The target was a bacterial endonuclease.

Target sequence: MVYWVYILFSVNAQKRYIGQTDDLDRRVREHNDPSHNTMKFTSKHPGPWVLVYSEQYETRSEAMRRERWFKSGRGRAWLDAQGIGRASPPGAD

Starting nanobody, numbered sequentially along the chain: QGQLVESGGGLVQPGGSLRLSCADAGDTFSTNSMAWYRQAPGKERELVARIFSVGFAYYADFVKGRFTISRDNAKSTLYLQMNSLKPEDTAMYYCARMTPSRSSPSREYWGQGTRVTVSA

Co-folded model of the target and the binder:
Amino acid sequence: MVYWVYILFSVNAQKRYIGQTDDLDRRVREHNDPSHNTMKFTSKHPGPWVLVYSEQYETRSEAMRRERWFKSGRGRAWLDAQGIGRASPPGAD
Amino acid sequence: QGQLVESGGGLVQPGGSLRLSCADAGDTFSTNSMAWYRQAPGKERELVARIFSVGFAYYADFVKGRFTISRDNAKSTLYLQMNSLKPEDTAMYYCARMTPSRSSPSREYWGQGTRVTVSA
Repeated sequence: MVYWVYILFSVNAQKRYIGQTDDLDRRVREHNDPSHNTMKFTSKHPGPWVLVYSEQYETRSEAMRRERWFKSGRGRAWLDAQGIGRASPPGAD
Repeated sequence: QGQLVESGGGLVQPGGSLRLSCADAGDTFSTNSMAWYRQAPGKERELVARIFSVGFAYYADFVKGRFTISRDNAKSTLYLQMNSLKPEDTAMYYCARMTPSRSSPSREYWGQGTRVTVSA
């Protein structure tokens, strides 16, 4: 059984979403289906939600721990430093 | 897996410009996230810029508007325009490709690098 930690980005929303799942393909489809999206965050912002990064883990505990870290201040800073799901302003830093 | 080949490095004076190129022989260039990294002697490899298939780009803070990442999907080529070069920009510059997938974890593939030297 594999567990996923994944990052989505919406250009229209200019927002990053961090999630965990055991079925990445189904979950990405759910995020992008307004009639079936029960996700609190992505249902309230415009899509499409594009997969930009993912990691695999053998246990749900590991994936949940990694998801929590990505959602922490240090984890978000790490994602920003990797350029994952963030855009820079045109013509500036 | 397609091969990544960087070119365009060289020796340049401070304040000068270079344009780096990265040819991607793979079939999926237009769907890939592409990036430039650099590694100076004695330092860790660091991200310079990343461009996603959906057209947005990220730049490291040290770039400060001096570099521009771009891609040409018709030529399967990634570019880095580097202006106002400083001695601290001296490094090996690497092209990298990441293919997001719902069936395998994200992983970067790296080119061999092209050397940029900024000195008087």

Every structure and every effect on binding described here was a computed prediction, not a measurement.

The first mutant swapped R to Y at position 50 of the binder, and the computed call was weaker binding than for the parent sequence, meaning the best design so far. In CDR2, R50 had hydrogen bonded to the backbone of target Q82. With tyrosine, the complex could not be modelled with confidence. A rigid ring probably could not reproduce the reach of arginine's long, flexible side chain.

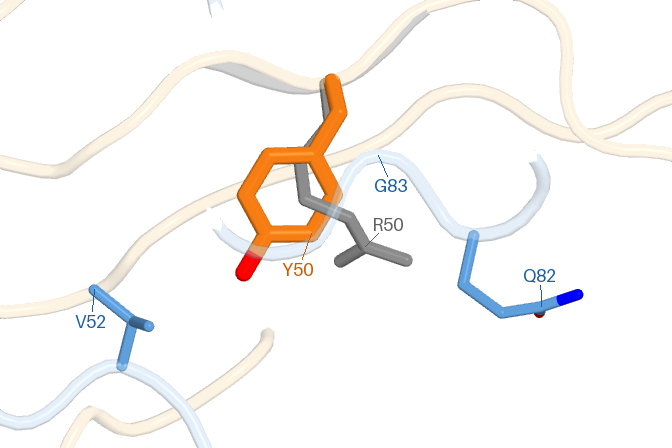
R to Y at position 50, overlaid on the parent's pose, with the old side chain gray, the new one orange and target V52, Q82 and G83 blue. Here and below, any dashes link polar atoms that lie close in one sampled model; only those that persist from model to model count as bonds in the text.

When S to A at position 106 was introduced, predicted binding weakened. This CDR3 serine had rested against target Y53 and held target S54 by both a main-chain hydrogen bond and a bond from its hydroxyl to the backbone. Alanine gave no reliable binding arrangement, which suggested that the hydroxyl helped secure the loop to the target's strand.

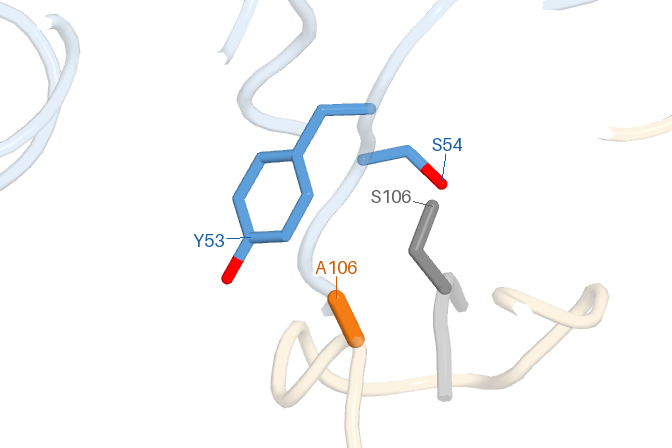
S to A at position 106, overlaid on the parent's pose beside target Y53 and S54.

Modelled binding after M to Y at position 98 was worse than that of the parent sequence. M98, in CDR3, had lain against target Y53, whereas the mutant's placement was uncertain. Methionine can bend to fit an aromatic neighbour, and the broader, stiffer tyrosine may have lacked that freedom.

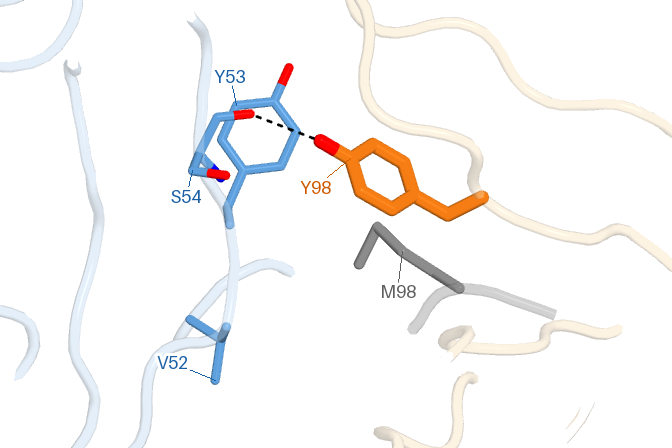
M to Y at position 98, near target V52, Y53 and S54.

Swapping R to W at position 50 made predicted binding weaker. No dependable pose emerged to show whether anything replaced the bond to target Q82. Tryptophan retained a hydrogen bond donor, but one fixed within a bulky ring, perhaps too awkwardly to meet that backbone.

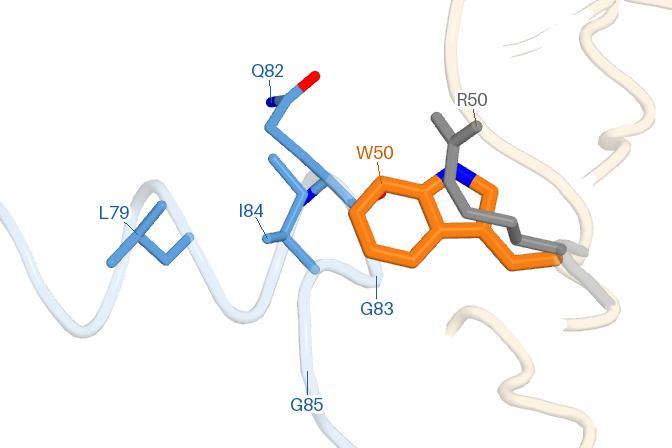
R to W at position 50, overlaid on the parent's pose near target L79 and Q82 to G85.

For R to H at position 50, the computed call was weakened binding. Histidine, shorter and mostly uncharged, left the complex poorly defined. As with the other rings, the likely shortcoming was an inability to donate to the backbone of target Q82 as arginine had, although the lost charge could also have mattered.

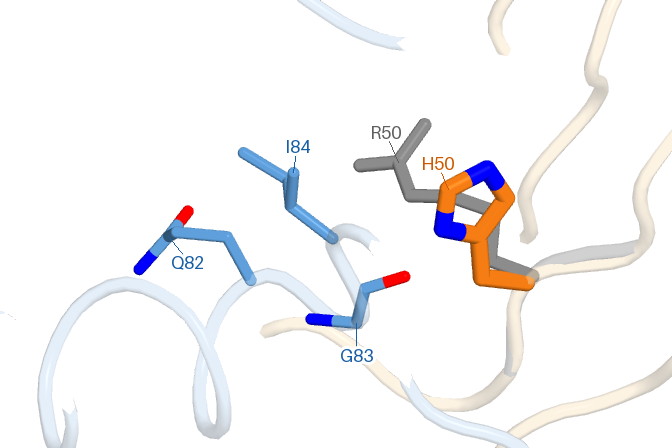
R to H at position 50, overlaid on the parent's pose near target Q82, G83 and I84.

When S to N at position 106 entered the parent sequence, binding was predicted to weaken. Asparagine could in principle have replaced serine's hydrogen bond to target S54, yet the mutant had no trustworthy pose. Polarity alone seemed insufficient, possibly because the amide placed its donor too far from the main chain.

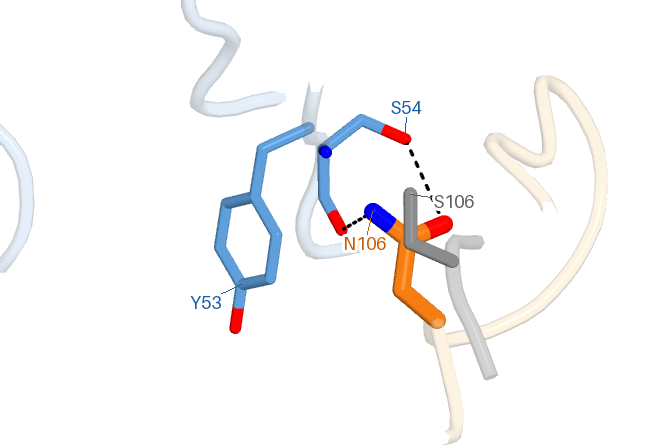
S to N at position 106, beside target Y53 and S54.

Expected binding after S to I at position 106 fell below that of the parent sequence. Isoleucine removed the hydroxyl and put a branched hydrocarbon where the binder's backbone had met target S54. Its contacts could not be assigned reliably, but crowding may have compounded the missing bond.

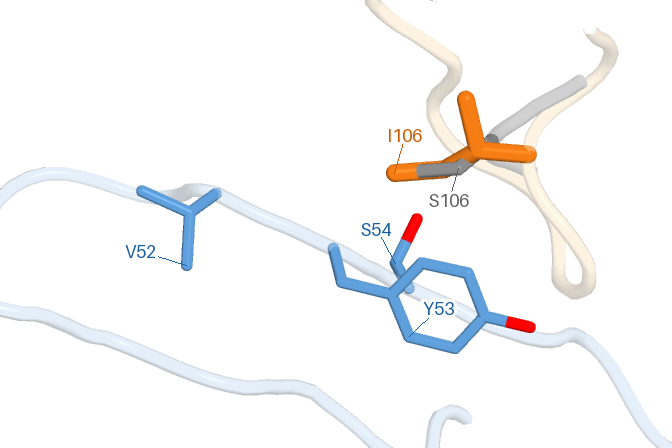
S to I at position 106, overlaid on the parent's pose near target V52, Y53 and S54.

The swap of S to L at position 106 made modelled binding weaker. Leucine branches one carbon farther out than isoleucine, but it too gave no convincing complex. A greasier neighbour for target Y53 was apparently no substitute for serine's small size and its bond to target S54.

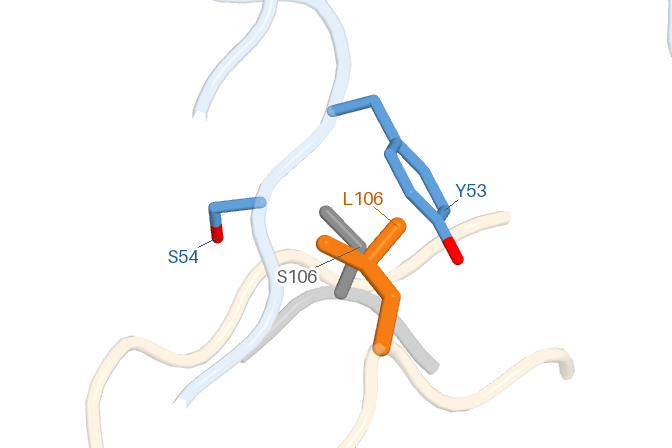
S to L at position 106, overlaid on the parent's pose beside target Y53 and S54.

For P to T at position 105, the computed call was essentially unchanged binding. The CDR3 proline had leaned on target E55 and Q56. Threonine kept the first contact and hydrogen bonded to the backbone of Q56. Nearby, the backbone of binder S101 gained a bond to target S54, and binder R102 reached target L24 and L51. These additions may only have offset the loss of proline's rigidity, and the swap was not kept.

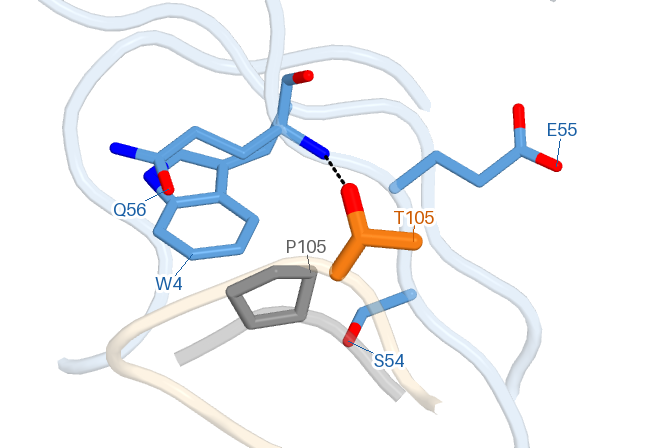
P to T at position 105, near target W4, S54, E55 and Q56.

When P to Y at position 105 was introduced, predicted binding declined. The mutant could not be placed securely on the target. A large aromatic side chain may have fitted poorly where the compact proline had met target E55 and Q56.

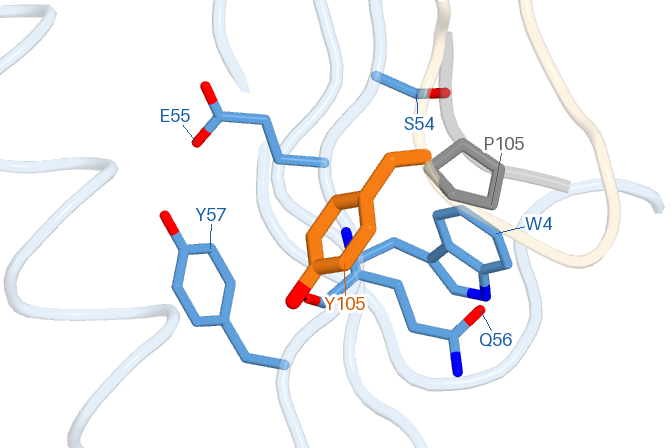
P to Y at position 105, near target W4 and S54 to Y57.

Computed binding after P to F at position 105 was worse than that of the parent sequence. The pose was again uncertain. Because phenylalanine lacks tyrosine's hydroxyl, and the smaller threonine had been tolerated, ring bulk beside target E55 and Q56 seemed the shared difficulty.

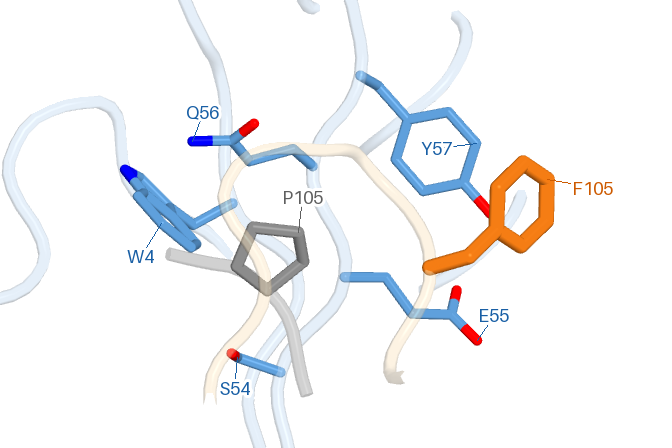
P to F at position 105, overlaid on the parent's pose near target W4 and S54 to Y57.

Swapping F to Y at position 52 made predicted binding far stronger. The CDR2 ring still sat against target V52, while the added hydroxyl formed hydrogen bonds with the backbone of target G83 and G85. Glycine leaves its backbone relatively accessible, so tyrosine probably anchored this loop without sacrificing any nonpolar contact. This mutant became the parent sequence.

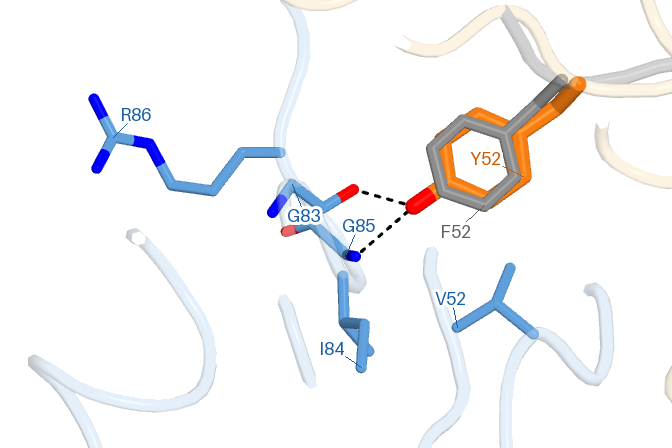
F to Y at position 52, near target V52 and G83 to R86.

For E to Q at position 108, the computed call was improved binding. Neither side chain made a lasting contact with the target from this CDR3 position, although binder P105 now touched target W4. Removing a negative charge may have shifted the loop or its electrostatics, but the contacts did not settle the cause. The swap was carried forward alongside Y52.

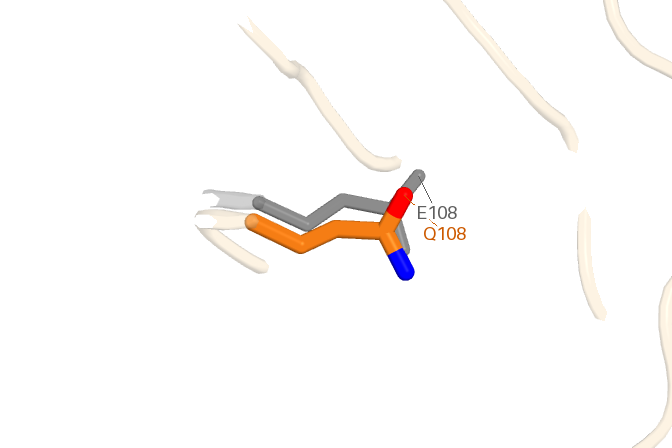
E to Q at position 108, with no target residue close enough to be drawn.

When Y to W at position 58 was introduced, predicted binding weakened sharply. In the parent sequence this CDR2 tyrosine had lain against target G83, R86 and A87, and tryptophan touched the same residues. Elsewhere, binder L47 lost its contact with target A81. The larger ring may have altered how the binder sat, though so modest a change in contacts hardly explained the size of the decline.

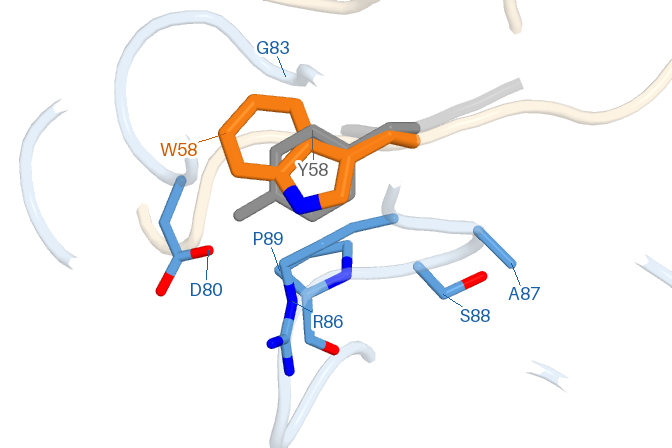
Y to W at position 58, near target D80, G83 and R86 to P89.

Modelled binding after P to I at position 100 was better than that of the parent sequence. Both CDR3 residues contacted target L51 and V52. With the partners unchanged, a plausible reading was that isoleucine covered this hydrophobic patch more fully, or that the loop benefited from a less constrained backbone. I100 joined the parent sequence.

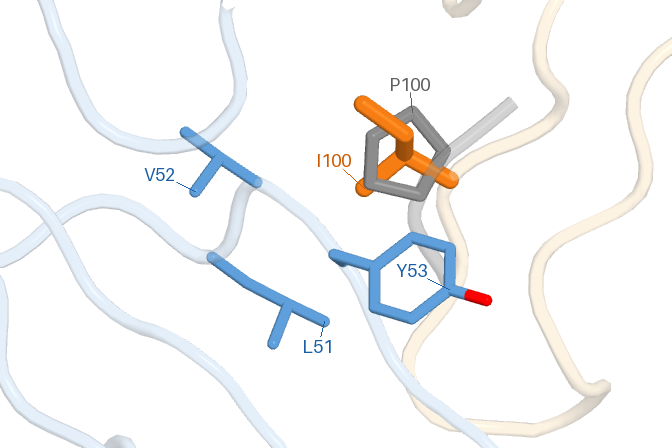
P to I at position 100, near target L51, V52 and Y53.

The swap of S to R at position 106 made expected binding far weaker. Arginine only grazed target Y53, S54, E55 and Y57, the hydrogen bonds to S54 disappeared, and binder P105 parted from target W4. The long side chain probably pushed the loop off the strand, so serine was retained.

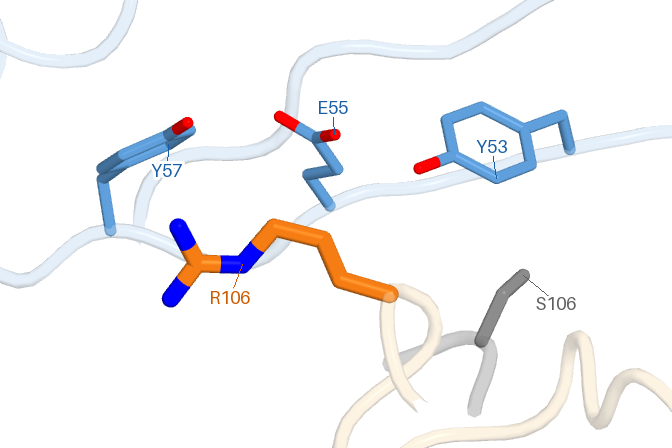
S to R at position 106, with the parent overlaid on the mutant's pose near target Y53, E55 and Y57.

The best design of the series combined F to Y at position 52, E to Q at position 108 and P to I at position 100. Its predicted binding was far better than that of the starting nanobody, and its interface was modelled with confidence.

Final sequence: QGQLVESGGGLVQPGGSLRLSCADAGDTFSTNSMAWYRQAPGKERELVARIYSVGFAYYADFVKGRFTISRDNAKSTLYLQMNSLKPEDTAMYYCARMTISRSSPSRQYWGQGTRVTVSA

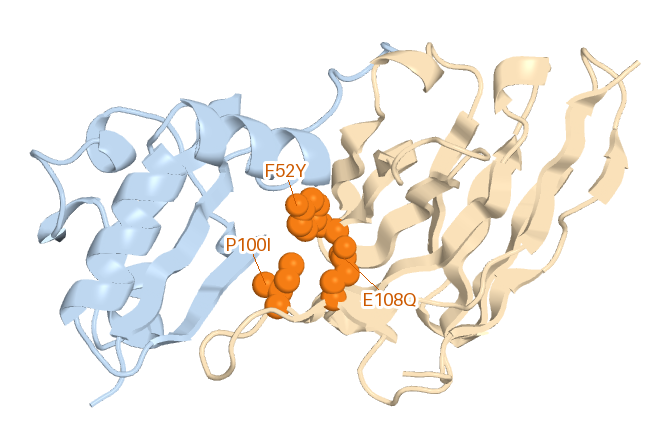
The final complex, with the target pale blue, the binder pale orange and the side chains that differ from the start as orange spheres.

Overall, the predictions favored a binder that combined hydrogen bonds to the target's backbone with closely fitted nonpolar contacts. Along target A81 to S88, they preferred a long, flexible donor at binder position 50, supplied by arginine, and a hydroxyl-bearing ring at 52, which bonded to target G83 in the final model. Binder Y58 also hydrogen bonded to target R86 there. Binder Y37, L47 and F56 and the backbones of A57 and Y59 supported this region but were never varied.

Along target L51 to Q56, the predictions favored flexible methionine at binder position 98, aliphatic isoleucine at 100, compact proline or threonine at 105, and serine over every alternative tried at 106. Binder R102 added an untested salt bridge to target D25, and neutral glutamine was preferred to glutamate at 108, outside direct contact. The choices to avoid, by these predictions, were aromatic rings at 50 and 105, tyrosine at 98, tryptophan at 58, and giving up the small hydroxyl side chain at 106.